A protein surface that mixes acidic and oily side chains poses an awkward problem: a binder has to cover the nonpolar patches without stranding charged groups away from water. The site considered here, on a bacterial DUF721 domain-containing protein, is such a surface, mostly helical, with glutamates and serines set among leucines and valines.

The target sequence is: MRKFSDQPTPLGDVLRTMANRVKKVDLNIMEEIQALWPSLVEVAVAQSCHPEFVKKQVLIISVPSGAFAQQINLEQESILEGLSVLGDRAPRSLKTTQKP

The starting binder, a nanobody, is: QVQLQESGGGLVQAGGSLRLSCAASGTTNPIDVMGWYRQAPGKEREFVATILRDGIAIYADSVKGRFTISRDNAKNTVYLQMNSLKPEDTAVYYCAVIVKLNSPFRSVSLYWGQGTQVTVSS

Computed backbone of the complex, before any changes:
């Protein structure tokens, strides 16, 4: 059994990844949005519709059907109000993209 | 309906510490999201910190490393431990909570407390 541990990963790559994460606030914002999501919507919506990314302050949510897209649009103010707890980083609007 | 009672504000010297508390009442449902905001004179209200029921905490960049948010789910109470306070932290601090609604048209509502004054002297 070799005693050579798990140091095959170049340290420079690990440090570069950590620095990029610190500099890219939007990467952390999606983790925060995804953590909040089940608290903002009904369980059926939480299980079927998924926050995917933020681009230019627009949160893109994948939905399985037009009916779910309509539900998201109906609740848009409620969802955005809940997301406002993230402060200035919070998305200002929502869009859906259908992903069967 | 939901009522929030903040406490723990006051006057403190720069470098000092304060602990804020906010108790929520008037709902039988668990409160999934609780947080703190602040507003200095002549400025807009700004986000400070939020905490989820499972303990995930989210902080504004200006307070990371100095402030710690925590909650007691049995008491529906959220806390903000503020260390290494600066004059720039001077503000009215507001508690906020997100409560799920049983409505097909609106899944949540956001409630605000009355605020507690924090003053940090130089």

Numbering runs sequentially along each chain and follows no antibody scheme. Every structure and every change in binding described here is computed, not measured. Each design adds mutations to the template, meaning the best design so far, and is compared with it.

## Design 1: position 109

Arginine in place of Ser109, in the binder's CDR3, likely makes a tighter binder. The serine has no lasting contact, and the arginine only grazes the target's Glu81. Nearby, however, binder Arg106 gains a salt bridge to target Glu77, and binder Leu110 gains a backbone hydrogen bond to Glu81 and contact with Val85, while framework Tyr37 and Phe47 lose some contacts. Added positive charge plausibly suits this acidic helix. Arg109 is carried forward.

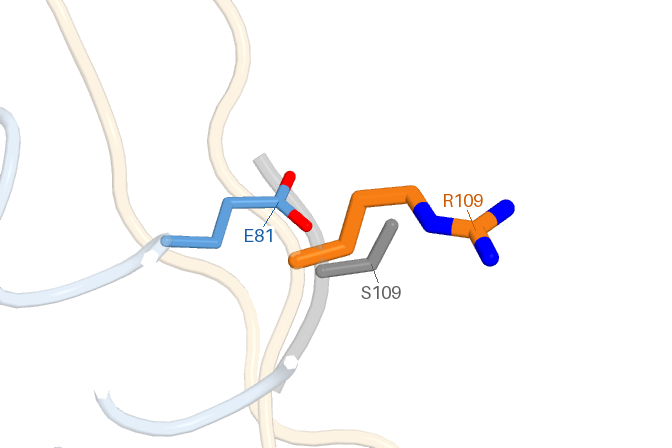
Arginine in place of Ser109 beside target Glu81, with the old side chain gray, the new one orange and target residues blue. The close-ups each come from a single predicted structure, whose polar contacts are dashed; the description keeps to bonds found in a majority of the models.

## Design 2: position 105

The binder with aspartate in place of Phe105, in CDR3, is predicted to stick far worse than the template. The phenylalanine lightly touches target Leu74 and Glu75, whereas the mutant cannot be placed reliably. A carboxylate would probably be repelled by Glu75 and offer the leucine nothing. The template stands.

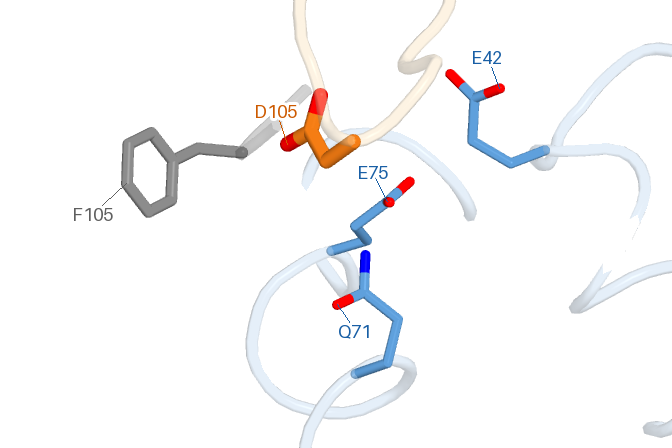
Aspartate in place of Phe105, laid onto the template's pose, with target Glu42, Gln71 and Glu75.

## Design 3: positions 58 and 98

Leucine in place of Ile58 and tyrosine in place of Ile98 together confer greatly diminished predicted binding, with no dependable pose. In the template, Ile58 of CDR2 rests against target Glu32, and Ile98 of CDR3 sits among target Leu40, Gly82 and Val85. Tyrosine may be too bulky for that space, but the two effects cannot be separated. Neither mutation is kept.

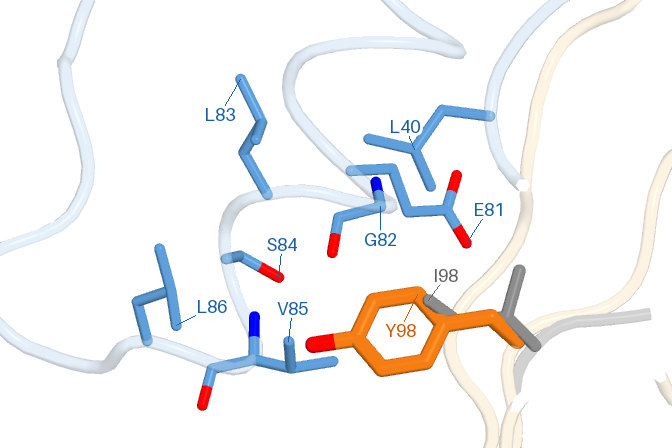
Tyrosine in place of Ile98, laid onto the template's pose, with target Leu40 and the stretch from Glu81 to Leu86.

## Design 4: positions 52, 57 and 105

With isoleucine in place of Leu52, threonine in place of Ala57 and valine in place of Phe105, the binder outperforms the template in prediction. In CDR2, Leu52 only skims target Ala35, while isoleucine settles against both Ala35 and Leu36. Position 57 makes no lasting contact either way. Val105 keeps a light touch on target Leu74 and Glu75 and adds Ser78. Better nonpolar fit at 52 is a plausible cause, though it is not isolated. All three mutations enter the template.

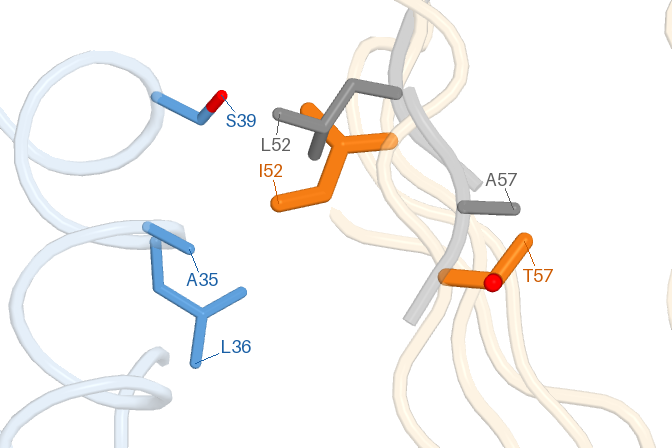
Isoleucine in place of Leu52 and threonine in place of Ala57, with target Ala35, Leu36 and Ser39.

## Design 5: position 105

For tryptophan in place of Val105, the computed outcome is negative for binding. The large ring presses on target Leu74 more firmly than valine does, but binder Pro104 loses its backbone hydrogen bond to Gln71, and Arg106 its salt bridge to Glu77. One closer contact seems to come at the expense of the neighbors. Valine stays.

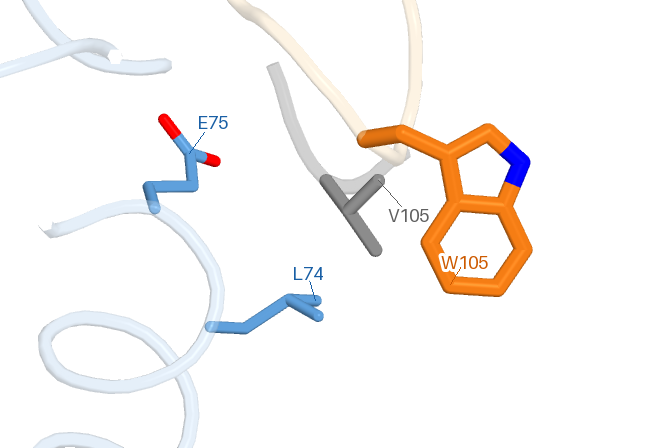
Tryptophan in place of Val105, with target Leu74 and Glu75.

## Design 6: positions 58, 98 and 105

Arginine in place of Ile58, threonine in place of Ile98 and isoleucine in place of Val105 likely make a much looser binder, and no trustworthy pose emerges. Arginine might seem a match for target Glu32, which Ile58 lies against, but it is much longer. Threonine brings a hydroxyl to the nonpolar patch at target Leu40 and Val85, and isoleucine enlarges a light contact near Leu74. Any of them could be responsible, and none is kept.

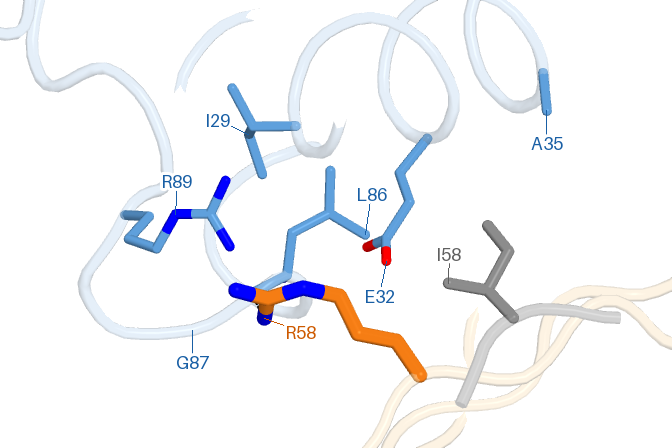
Arginine in place of Ile58, with target residues including Glu32, Ala35, Leu86 and Arg89.

## Design 7: position 32

The binder bearing glutamate in place of Asp32, in CDR1, is expected to stick better than the template. In the template the aspartate touches target Ser39 without a hydrogen bond. Glutamate keeps the contact and makes the bond, presumably thanks to its extra methylene. Binder Lys100 loses its contact with Ser39, and Leu110 its contact with Val85, but Glu32 is carried forward.

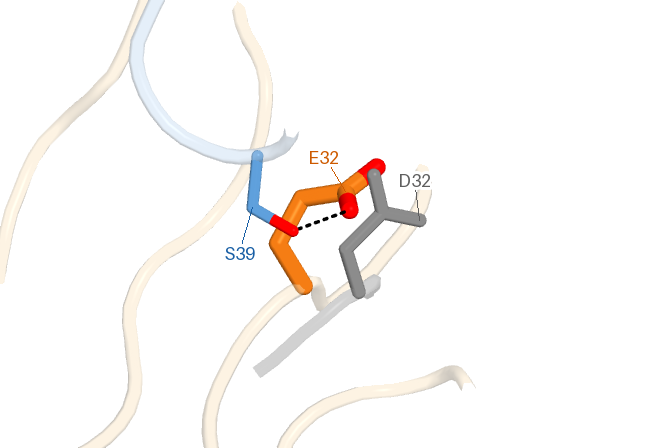
Glutamate in place of Asp32, with target Ser39.

## Design 8: position 98

Valine in place of Ile98 confers essentially no change in predicted binding. Isoleucine rests on target Gly82 and Val85, while valine, one carbon smaller, brushes these and Leu40. The patch appears to tolerate a looser fit from a similar branched, nonpolar side chain. The template keeps isoleucine.

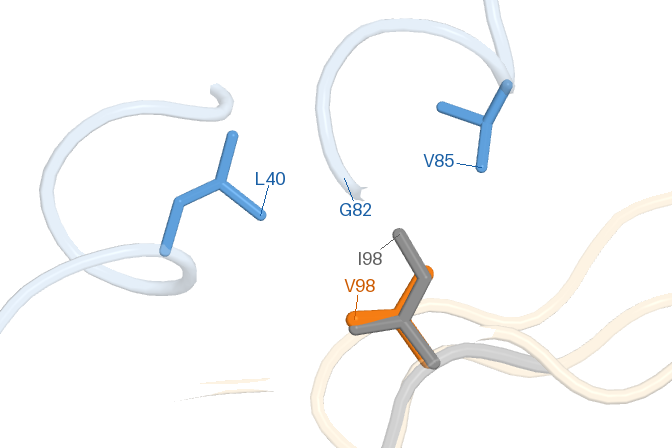
Valine in place of Ile98, with target Leu40, Gly82 and Val85.

## Design 9: position 32

With asparagine in place of the binder's Glu32, the modelled design underperforms the template. Asparagine still touches target Ser39, but its hydrogen bond now goes to the serine's backbone. Both shorter residues, charged aspartate and neutral asparagine, trail glutamate, which suggests that reach matters here. Glutamate stays.

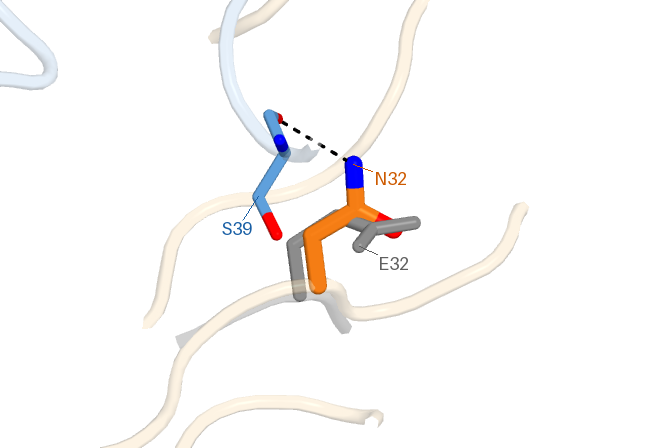
Asparagine in place of binder Glu32, with target Ser39.

## Design 10: positions 100 and 107

For arginine in place of Lys100 and proline in place of Ser107, both in CDR3, the computed outcome is positive for binding. Lysine hydrogen-bonds to the backbone of target Val41, and arginine extends this to the backbone of Pro38 and Ser39, as suits a broad guanidinium group facing carbonyls at a helix end. Proline gives up the serine's hydrogen bonds to target Glu75 and Ser78, but lies against Val41 and Glu75 and may stiffen the loop. Their separate contributions are unknown, and both are kept.

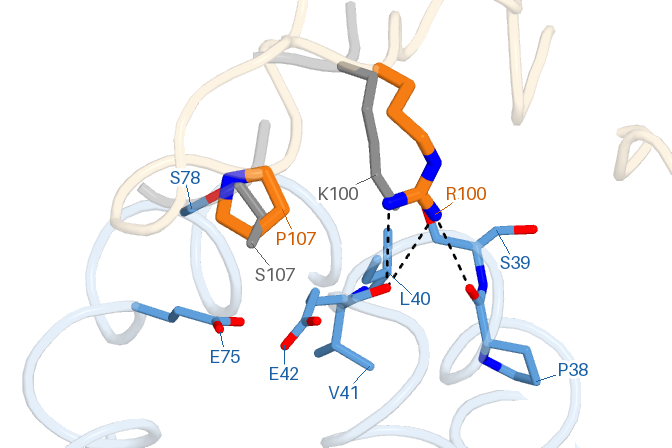
Proline in place of Ser107 and arginine in place of Lys100, with target Pro38 through Glu42, Glu75 and Ser78.

## Design 11: position 98

On this updated template, valine in place of Ile98 likely makes the binder neither tighter nor looser. Isoleucine's contacts with target Leu40, Gly82 and Val85 dwindle to glancing ones with Leu40 and Val85. Again the missing carbon seems to matter little, and the template is unchanged.

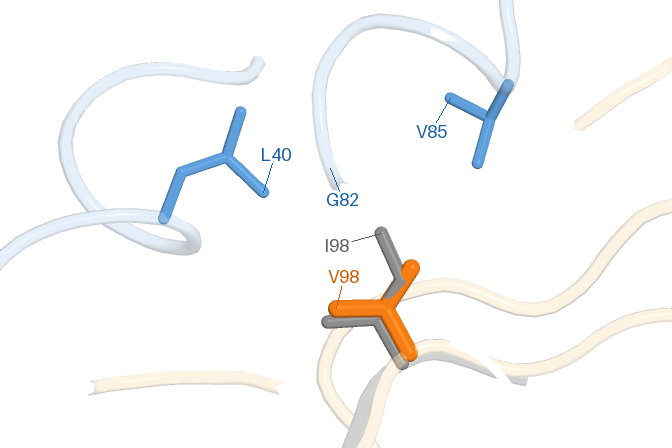
Valine in place of Ile98, with target Leu40, Gly82 and Val85.

## Design 12: position 59

The binder with arginine in place of Tyr59, in CDR2, is predicted to stick about as well as the template. Tyrosine has no persistent contact, whereas arginine reaches target Val25, outside the main site. A valine side chain offers its charge no partner, which may be why the new contact adds nothing. Tyrosine stays.

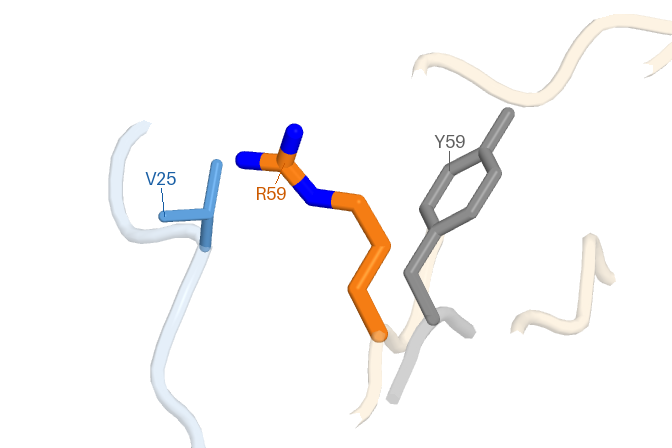
Arginine in place of Tyr59, with target Val25.

## Design 13: position 56

Glutamate in place of Ile56, in CDR2, confers sharply diminished predicted binding. The isoleucine lies against target Ala35, and the mutant has no reliable placement. The likely cost is a negative charge beside a methyl group, on a helix that already carries acidic residues. The mutation is dropped.

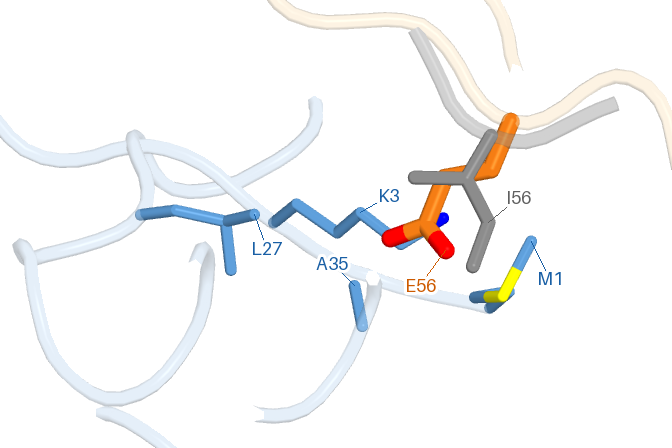
Glutamate in place of Ile56, laid onto the template's pose, with target Met1, Lys3, Leu27 and Ala35.

## Design 14: position 57

With alanine in place of Thr57, restoring the starting residue, the binder roughly matches the template in prediction. Neither side chain holds a contact with the target. This suggests that the gain in design 4 comes from position 52, position 105 or both. Threonine remains.

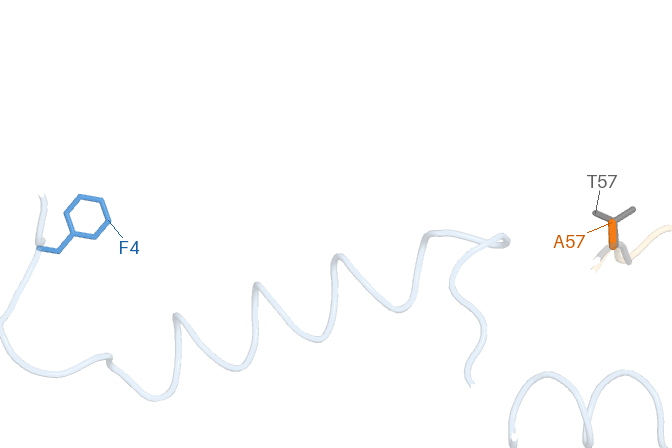
Alanine in place of Thr57, with target Phe4.

## Design 15: positions 56 and 98

For threonine in place of Ile56 with valine in place of Ile98, the computed outcome is positive for binding. Both contacts lighten, Thr56 on target Ala35 and Val98 on Leu40, Gly82 and Val85, while binder Val33 gains contact with Val85. Valine alone makes no difference on this template, so the gain seems to need Thr56, by itself or in the pair. The smaller side chains may let the binder settle differently, but the contacts do not fully explain the result. Both are carried forward.

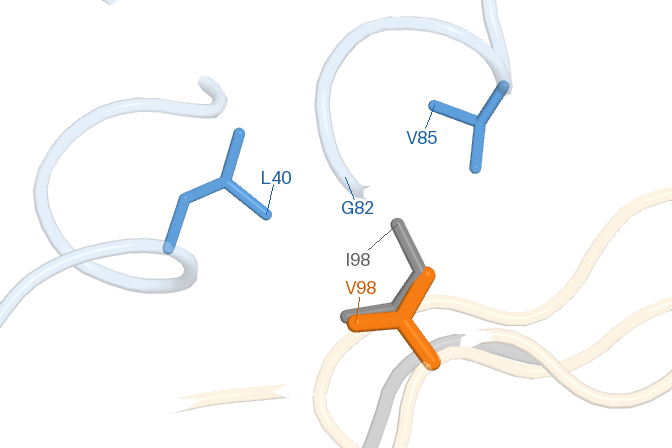
Valine in place of Ile98, with target Leu40, Gly82 and Val85.

## Design 16: position 106

Glutamate in place of Arg106, in CDR3, likely makes a far looser binder. The arginine lies along target Ser78 and forms a salt bridge with Glu81. Glutamate instead brings a negative charge close to Glu81, presumably turning attraction into repulsion. Binder Val33 also loses Val85, and Leu110 its backbone hydrogen bond to Glu81. Arginine stays.

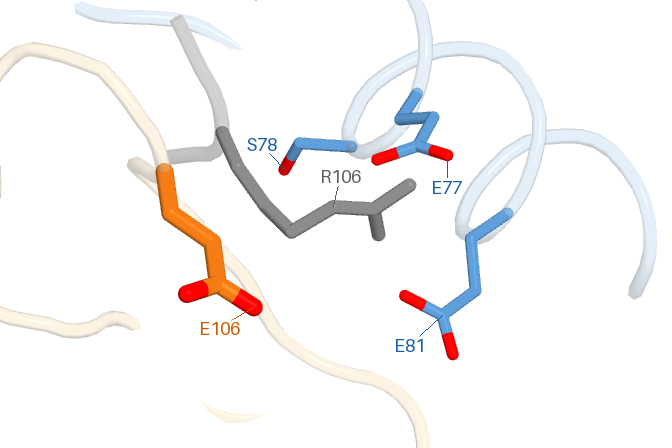
Glutamate in place of Arg106, with target Glu77, Ser78 and Glu81.

## Design 17: position 106

The binder bearing alanine in place of Arg106 is expected to stick far worse than the template. The salt bridge to target Glu81 disappears, only a faint contact with Ser78 remains, the binder shifts, and its Val33 loses Val85. Alanine introduces no repulsion, so the arginine itself appears to anchor the loop. The template stands.

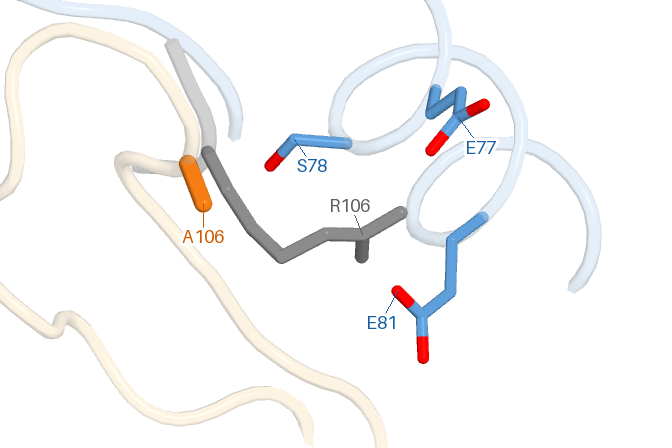
Alanine in place of Arg106, with target Glu77, Ser78 and Glu81.

## Design 18: positions 52 and 100

Phenylalanine in place of Ile52 and alanine in place of Arg100 confer greatly diminished predicted binding, leaving the pose undetermined. The ring may crowd target Ala35 and Leu36, where isoleucine fits, and alanine's side chain cannot replace the hydrogen bonds to the backbone of Pro38, Ser39 and Val41. Either could account for the loss. Neither is kept.

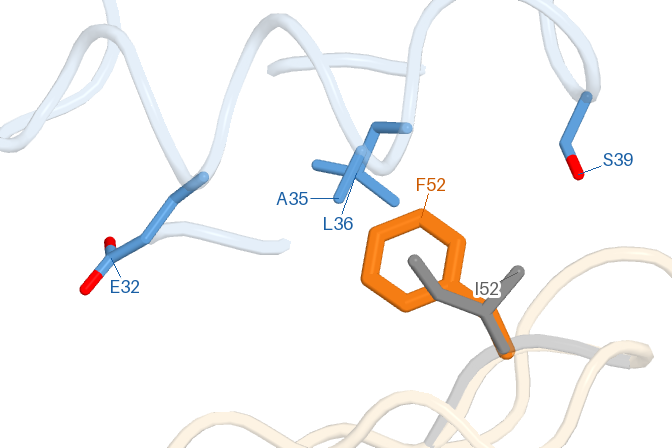
Phenylalanine in place of Ile52, laid onto the template's pose, with target Glu32, Ala35, Leu36 and Ser39.

## What the target favors

The best overall is design 15, predicted to bind far better than the starting nanobody, with a confidently modelled interface. It carries Glu32, Ile52, Thr56, Thr57, Val98, Arg100, Val105, Pro107 and Arg109.

Its sequence is: QVQLQESGGGLVQAGGSLRLSCAASGTTNPIEVMGWYRQAPGKEREFVATIIRDGTTIYADSVKGRFTISRDNAKNTVYLQMNSLKPEDTAVYYCAVVVRLNSPVRPVRLYWGQGTQVTVSS

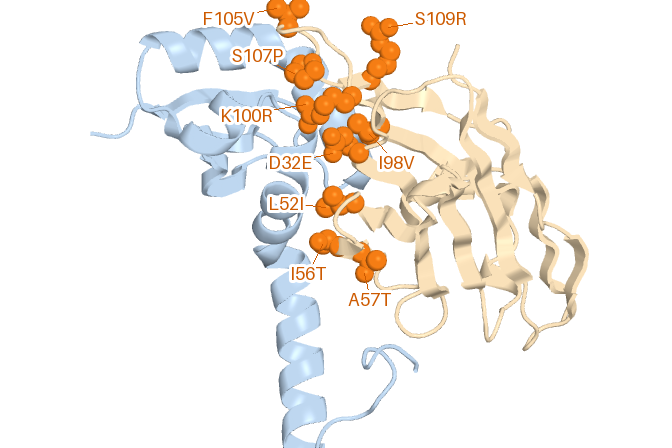
The final complex, with the target pale blue, the binder pale orange and the side chains that differ from the start as orange spheres.

The predictions favor a positively charged CDR3. The clearest case is Arg106, paired with target Glu81, supported by Arg109 nearby. Arg100, bonding to the target backbone from Pro38 to Val41, and Pro107, against Val41 and Glu75, are favored as a pair. In CDR1, position 32 does best with a side chain long enough to hydrogen-bond to target Ser39, as glutamate does.

Around the nonpolar patches, the predictions favor compact, branched side chains: Ile52 at target Ala35 and Leu36, Ile58 at target Glu32 and Leu86, isoleucine or valine at 98 near Leu40 and Val85, and Val105 at Leu74. Small, neutral threonine serves at 56, while the changes tried at 57 and 59 matter little. Binder Val33, Tyr37, Phe47, Pro104, Val108 and Leu110 also carry the interface but remain untested.

The predictions disfavor acidic residues at 56, 105 and 106, loss of the arginine at 106, and tryptophan at 105. Aromatic rings at 52 and 98 and replacements for Ile58 also warrant caution, although they fare poorly only in designs that carry other mutations too.